Student: A phenylalanine sits amid a helical face rich in aromatic side chains. What protein is this?

Tutor: Our target, the HVO-2833 C-terminal domain-containing protein of Methanosarcina mazei. All structures and shifts in binding here come from calculation, not experiment.

Student: So we have these sequences.

Target: MIKENNRFLRSNRHALFEDFVDNYYKYKANTNLRAISQNGLLIWQRGPEFLFKAENLNAGLESDLENKIHPTAINIFSKYGLDVITDMDYYFFSKKPLCEEEFFVHTILIDPYSPIYNSYALALAPKLGSKNFIKYAAYYDIEAHVRTLLEYIDKKEKTSDFVLPWKEYQELLESLV

Starting minibinder: GRYRIKKEFLKEVLEDLEKDEFDEHSDQLKKIIKKYLDDDDDVILSDEDEQILRSNSKNFTKKRKKQMGDSDFKKR

Predicted structure:
Amino acid sequence: MIKENNRFLRSNRHALFEDFVDNYYKYKANTNLRAISQNGLLIWQRGPEFLFKAENLNAGLESDLENKIHPTAINIFSKYGLDVITDMDYYFFSKKPLCEEEFFVHTILIDPYSPIYNSYALALAPKLGSKNFIKYAAYYDIEAHVRTLLEYIDKKEKTSDFVLPWKEYQELLESLV
Amino acid sequence: GRYRIKKEFLKEVLEDLEKDEFDEHSDQLKKIIKKYLDDDDDVILSDEDEQILRSNSKNFTKKRKKQMGDSDFKKR
């Protein structure tokens, strides 16, 4: 009886710690982002890691902050021969360096309901050396979304509202090279 | 899944708190976090410990809202 009461109370205590950590890192992400860029905008977050966009970064960043800022998404497209014009630069804040699959996932996270950003991610995917996309999609909680995009590529037809008609996608691909 | 917080996130919070001397309840909060990291299935929190967690969570929410300002709400 007392043991079952403690088990119920421990379940509530897991929720207390989850709420605390969530609010802590939401606050810390905003604090860190303000230190990194006066015009930075938060796109996605989990714990200490977050995706953001900015027009520019602050000058003279501390080494500890600068070492955690990783260009990603559209920012790395030119390294893969893709020419995409954007009004902002995209970065991921993390202690760990990025895997190539994360470039793909982060491009989708910019706007998962945009046919254009989904198409940019799909254009990048075949150019990456590592293709464990479902693994990283699961890590970022977008596994079902990415499976839908892969089905679209396989069927070569519009399967949802967040992809382009196939012919328009092919035209977009031609414009990126 | 989402049932349990990742211990890595809590360990990182503990590291941050050890660097940040200005957190008002830092010593008590560190102790509470260490209890959870030692045995998250059997952690026992007093009413005071629970109040400390809730109070700090609320304070971070307030600080975040102050940082964001009114113009940031329009971007959501």
């Amino acid at each position: 009886m007392i043991k079952e009461n403690n088990r119920f109370l421990r379940s509530n205590r897991h929720a207390l710690f989850e709420d605390f950590v969530d609010n802590y890192y939401k606050y810390k992400a905003n604090t860190n982002l303000r230190a990194i860029s006066q015009n930075g905008l938060l796109i996605w977050q989990r714990g200490p890691e977050f995706l953001f966009k900015a027009e520019n970064l602050n000058a003279g960043l501390e080494s500890d902050l600068e070492n955690k800022i990783h260009p990603t998404a559209i920012n790395i497209f030119s390294k893969y021969g893709l020419d995409v014009i954007t009004d902002m630069d995209y970065y991921f804040f993390s202690k760990k360096p990025l895997c190539e699959e994360e470039f793909f996932v982060h491009t989708i996270l910019i706007d998962p309901y945009s046919p254009i950003y989904n198409s940019y991610a799909l254009a990048l995917a075949p150019k990456l050396g590592s293709k464990n996309f479902i693994k990283y999609a699961a890590y970022y909680d977008i596994e079902a979304h990415v499976r839908t995009l892969l089905e679209y590529i396989d069927k070569k037809e519009k399967t949802s509202d967040f992809v382009l008609p196939w012919k328009e996608y092919q035209e977009l691909l031609e414009s990126l090279v | 899944g989402r049932y349990r917080i990742k211990k890595e996130f809590l360990k990182e919070v503990l590291e941050d708190l050890e660097k940040d001397e200005f957190d008002e309840h830092s010593d008590q909060l560190k102790k509470i976090i260490k209890k959870y990291l030692d045995d998250d299935d059997d952690v026992i929190l007093s009413d005071e410990d629970e109040q400390i967690l809730r109070s700090n969570s609320k304070n971070f929410t307030k600080k975040r809202k102050k940082q964001m300002g009114d113009s940031d709400f329009k971007k959501r």

That phenylalanine is the target's F20. What does the binder change F60Y, in helix 3, do?

Tutor: It is predicted to boost binding, and becomes the incumbent, the design that later candidates build on and are compared with. Both rings lie against the target's F20, N23, Y24 and Y27. Tyrosine's hydroxyl may suit this partly polar patch, though no new hydrogen bond appears.

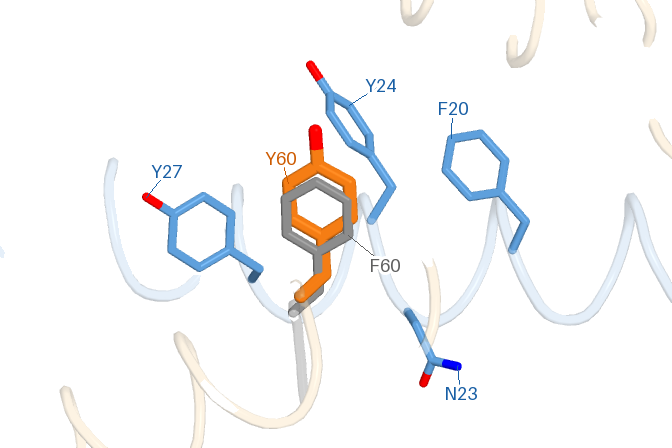
F60Y beside the target's F20, N23, Y24 and Y27, with the old side chain gray, the new one orange and target residues blue. The close-ups each come from a single predicted structure, whose polar contacts are dashed; some don't hold up in repeat predictions, and the text doesn't count them.

Student: And V13I, in helix 1?

Tutor: The calculation favors it, so it stays. Valine touches the target's F20, Y24 and Y25; isoleucine also reaches V21, although a backbone hydrogen bond to Y25 disappears. The extra carbon probably fills this hydrophobic space better.

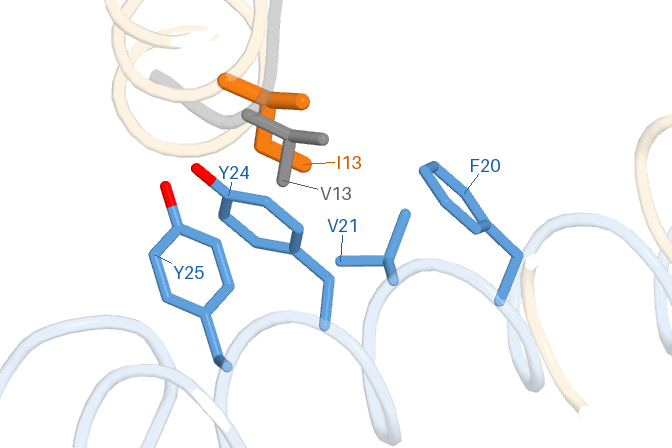
V13I with the target's F20, V21, Y24 and Y25.

Student: What about L53A+Q67L, both in helix 3?

Tutor: Predicted binding is about the same, so neither is kept. Alanine only grazes the target's L16, F17 and F20, where leucine nestles. At position 67, leucine gives up glutamine's hydrogen bond to the target's T31 and contact with Y27, but rests against T31. The losses may be minor, or offset by a new salt bridge from binder D47 to target R13.

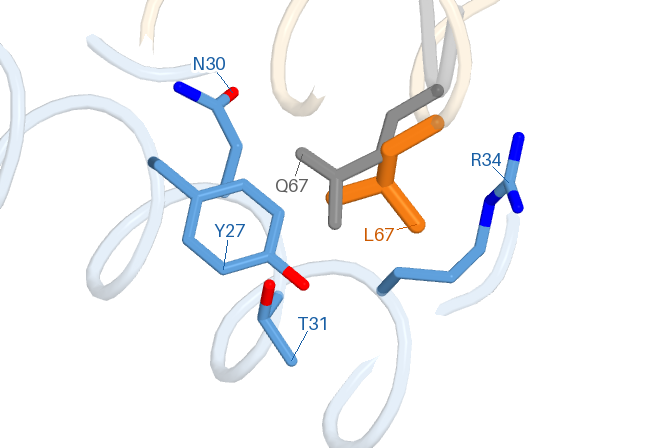
Q67L with the target's Y27, N30, T31 and R34.

Student: How does E12D+L29F fare?

Tutor: It is strongly disfavored by the calculation and dropped. In helix 1, the shorter aspartate keeps the salt bridge to the target's K95 and gains a hydrogen bond to Y25, but loses K28 and P48. In helix 2, phenylalanine meets the target's F20 just as leucine does. Lost reach or added bulk could be responsible.

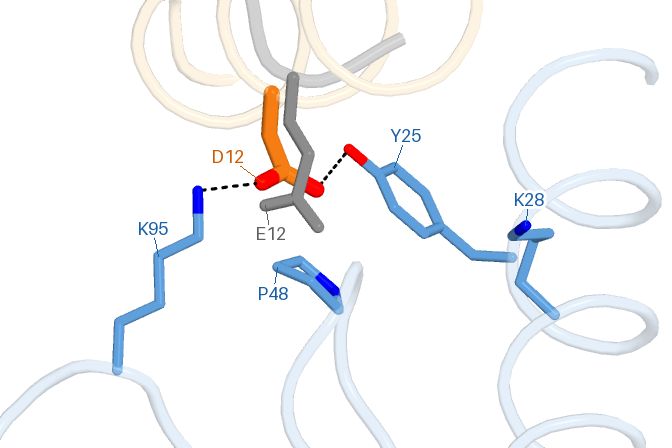
E12D with the target's Y25, K28, P48 and K95.

Student: Suppose helix 1 takes I5E+K6L.

Tutor: Predicted binding is stronger, and both changes join the incumbent. Leucine 6 takes over the target's F17, E18 and V21 from isoleucine 5, replacing a lysine that touches the target's Y139. Glutamate 5 forms a salt bridge with the target's R46. The pair seems to match charge while keeping the hydrophobic patch covered, though the credit cannot be divided.

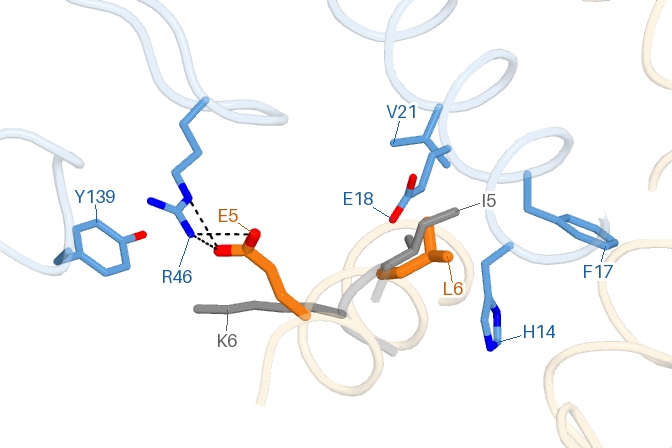
I5E+K6L, the old binder overlaid on the new pose, with the target's H14, F17, E18, V21, R46 and Y139.

Student: Then L6I+V43I?

Tutor: The calculation is indifferent, and the incumbent stands. Isoleucine 6 trades the target's F17 for H14, retaining E18 and V21. In the loop before helix 3, either residue at 43 touches the target's R13 and holds it by a backbone hydrogen bond. These similar side chains appear interchangeable here.

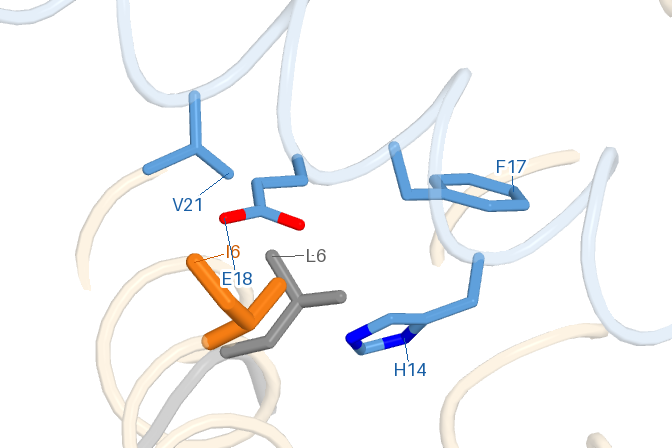
L6I with the target's H14, F17, E18 and V21.

Student: What happens with I32G+Y60E?

Tutor: Predicted binding is far weaker, so we discard it. Glycine in helix 2 hardly reaches the target's F17, which isoleucine covers. Glutamate finds no stable contact in place of tyrosine's packing around the target's F20, and the binder shifts position. Stripping hydrophobic cover probably costs dearly, and glycine may also loosen the helix, but the effects are not separated.

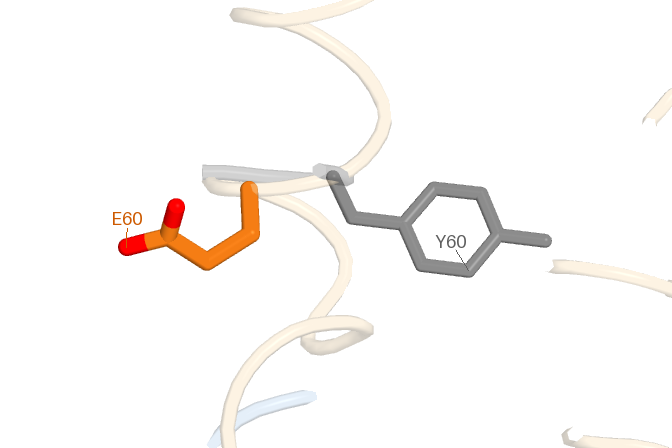
Y60E, the old binder overlaid on the new pose, with no target residue near enough to draw.

Student: And V43D, in the loop?

Tutor: It is computed to be neutral and is not adopted. An acid near the target's R13 might promise a salt bridge, but aspartate only brushes it, losing valine's packing and backbone hydrogen bond. The binder's L45 now leans on R13, perhaps compensating.

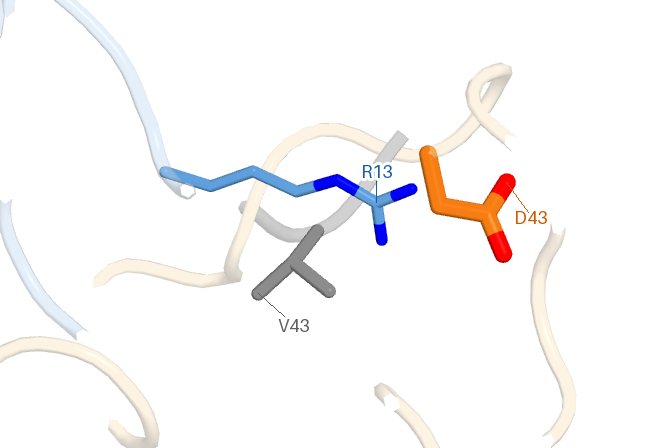
V43D beside the target's R13.

Student: How about F9W+L53V?

Tutor: Predicted binding hardly moves, leaving the incumbent in place. In helix 1, tryptophan keeps phenylalanine's contacts with the target's V21, Y25, R46, G47 and P48. Valine 53 still meets the target's F17 and F20, and adds L16. The larger ring seems to fit without finding new partners.

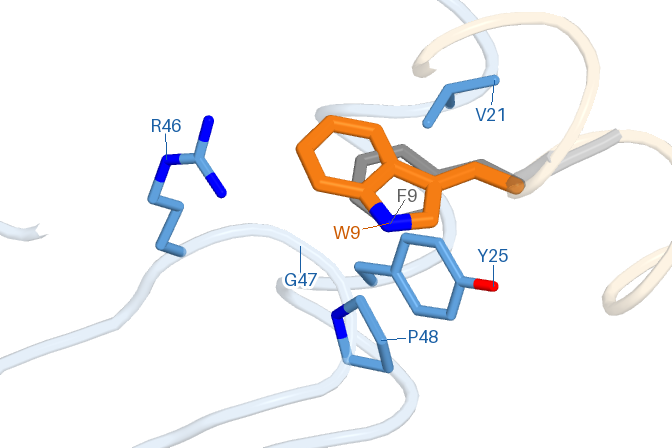
F9W with the target's V21, Y25, R46, G47 and P48.

Student: And F9I+M68S?

Tutor: That is predicted to diminish binding sharply, and is rejected. Isoleucine retains the target's V21 and Y25 but loses R46, G47 and P48, and binder E5 no longer pairs with R46. Position 68, in helix 3, only skims the target as either methionine or serine. The missing ring is thus the likelier cause, though it is not isolated.

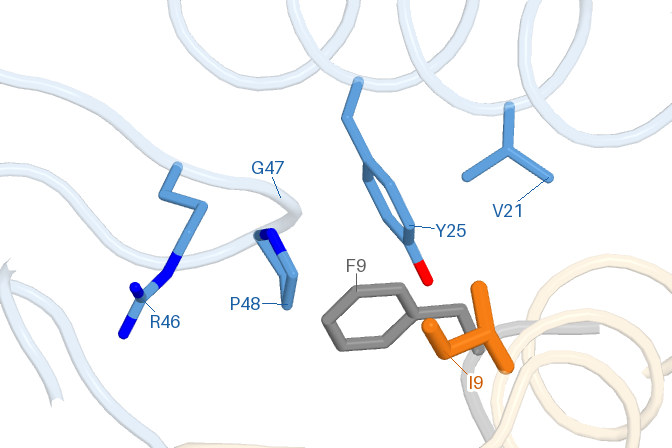
F9I with the target's V21, Y25, R46, G47 and P48.

Student: Does the charge reversal E50K matter?

Tutor: It makes little computed difference and is left out. Both residues, in helix 3, rest on the target's L16, presumably through their carbon stems, so the charge at the tip may count for little.

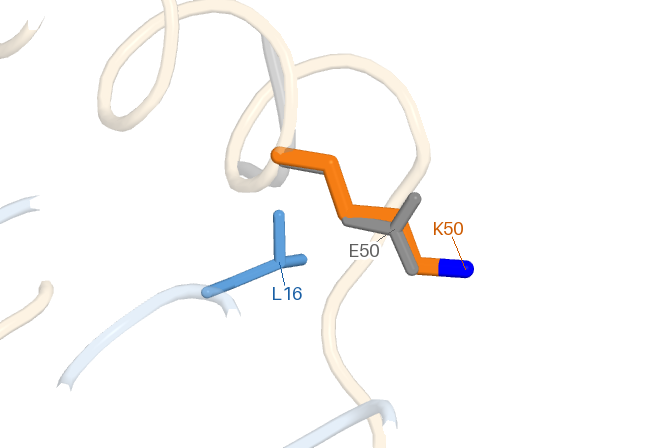
E50K beside the target's L16.

Student: What of L29I+L53Q?

Tutor: It is computed to be highly unfavorable and is set aside. No reliable pose emerges, so the new contacts are unknown. The original leucines both touch the target's F20, and L53 also meets F17. Polar glutamine may suit that surface poorly, whereas alanine and valine seem tolerated, or isoleucine's branching may disturb helix 2. Both ideas are conjecture.

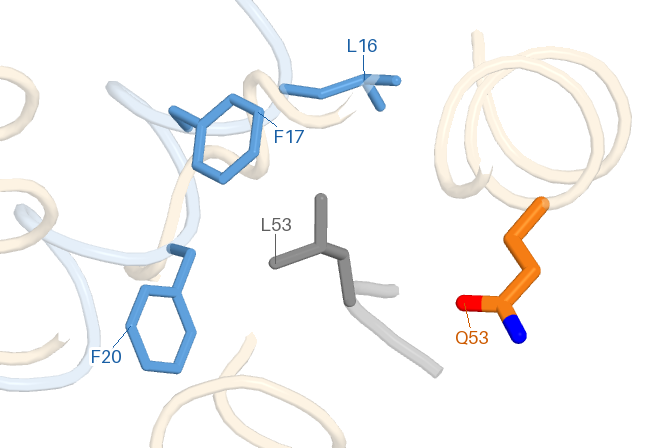
L53Q, the variant overlaid on the earlier design's pose, with the target's L16, F17 and F20.

Student: And Y3M, in the N-terminal loop?

Tutor: Predicted binding is essentially level, so tyrosine stays. Methionine lies against the target's H14 as tyrosine does, suggesting that this contact needs no ring.

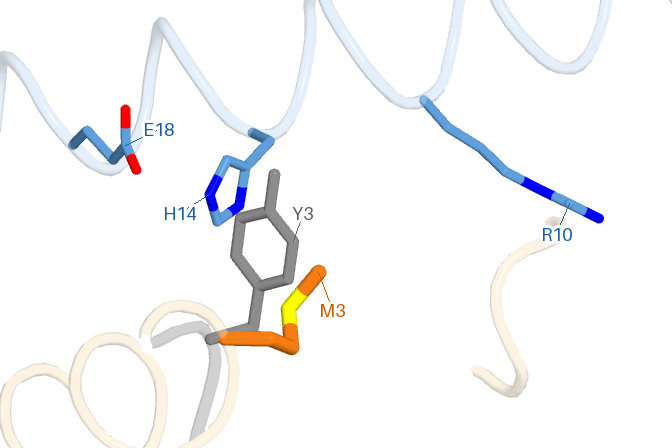
Y3M with the target's R10, H14 and E18.

Student: What does V43I do alone?

Tutor: The calculation shows no real preference, and valine remains. Isoleucine keeps the backbone hydrogen bond to the target's R13, while the packing passes to the binder's L45. As with aspartate, the side chain seems to matter little.

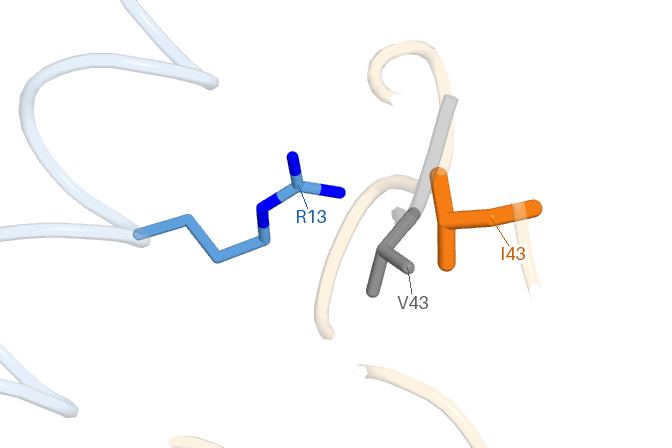
V43I beside the target's R13.

Student: How does R2K+R64Y compare?

Tutor: It is favored by the calculation and becomes the incumbent. In the N-terminal loop, arginine 2 scarcely meets the target's E18, and lysine makes no lasting contact. In helix 3, tyrosine 64 inherits arginine's partners, the target's K26, Y27 and N30. A neutral ring may pack better and avoid repelling K26, but neither change appears alone.

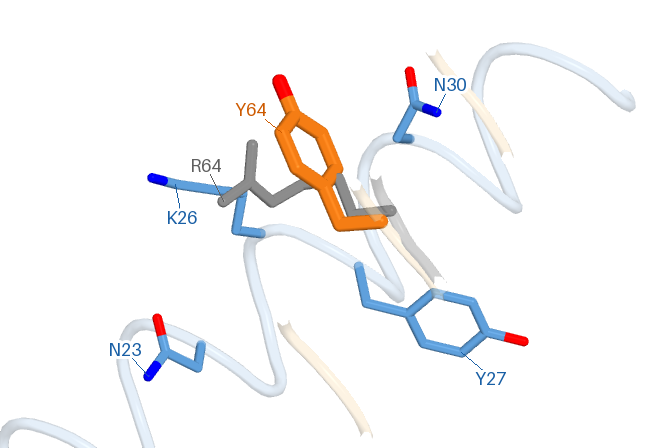
R64Y with the target's N23, K26, Y27 and N30.

Student: And T61Y, nearby in helix 3?

Tutor: It is computed to be about even, so threonine is retained. Tyrosine exchanges a hydrogen bond to the target's N23 for packing against it, while binder S57 gains a backbone hydrogen bond there. The trade apparently balances.

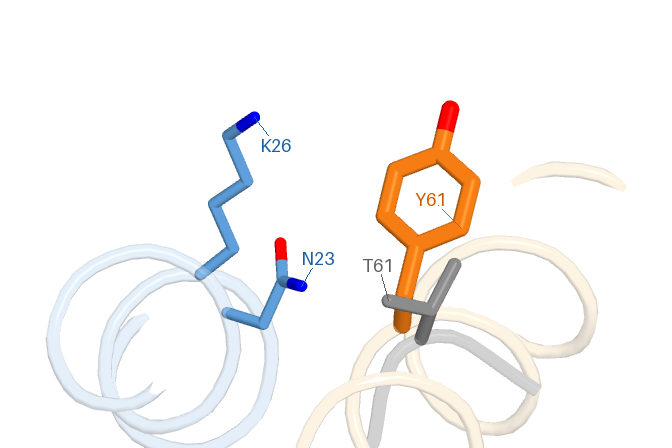
T61Y with the target's N23 and K26.

Student: Which design comes out best overall?

Tutor: The one carrying R2K+I5E+K6L+V13I+F60Y+R64Y. Its predicted binding is far stronger than the starting design's, and its interface is modelled with confidence.

Its sequence: GKYRELKEFLKEILEDLEKDEFDEHSDQLKKIIKKYLDDDDDVILSDEDEQILRSNSKNYTKKYKKQMGDSDFKKR

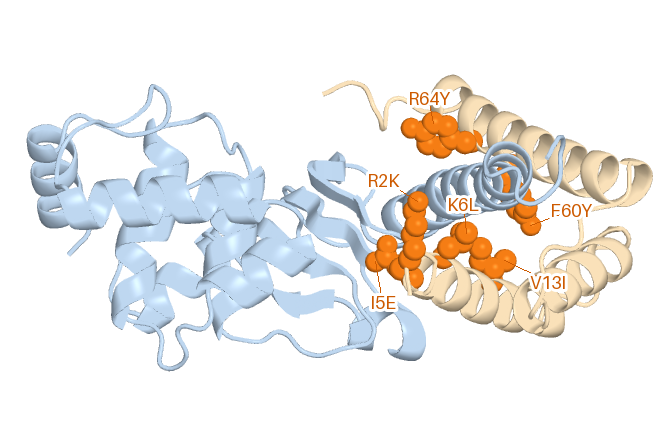
The final complex, target pale blue and binder pale orange, with side chains that differ from the start as orange spheres.

Student: So what does this target want from a binder?

Tutor: The predictions favor hydrophobic cover over the target's F17, F20 and V21, supplied by binder L6, L10, I13, L29, I32 and L53. They favor a ring at binder position 9, spanning the target's Y25 to P48, and tyrosines at 60 and probably 64, against the target's Y27. At the edge, binder glutamates 5 and 12 suit the target's R46 and K95. Binder positions 3, 43, 50 and 61 look permissive.

The warnings all come from paired changes, so they are tentative: avoid losing the ring at 9, shortening the acid at 12, replacing leucine 29, putting glycine at 32, or placing polar or charged side chains such as Q53 and E60 against the target's F20.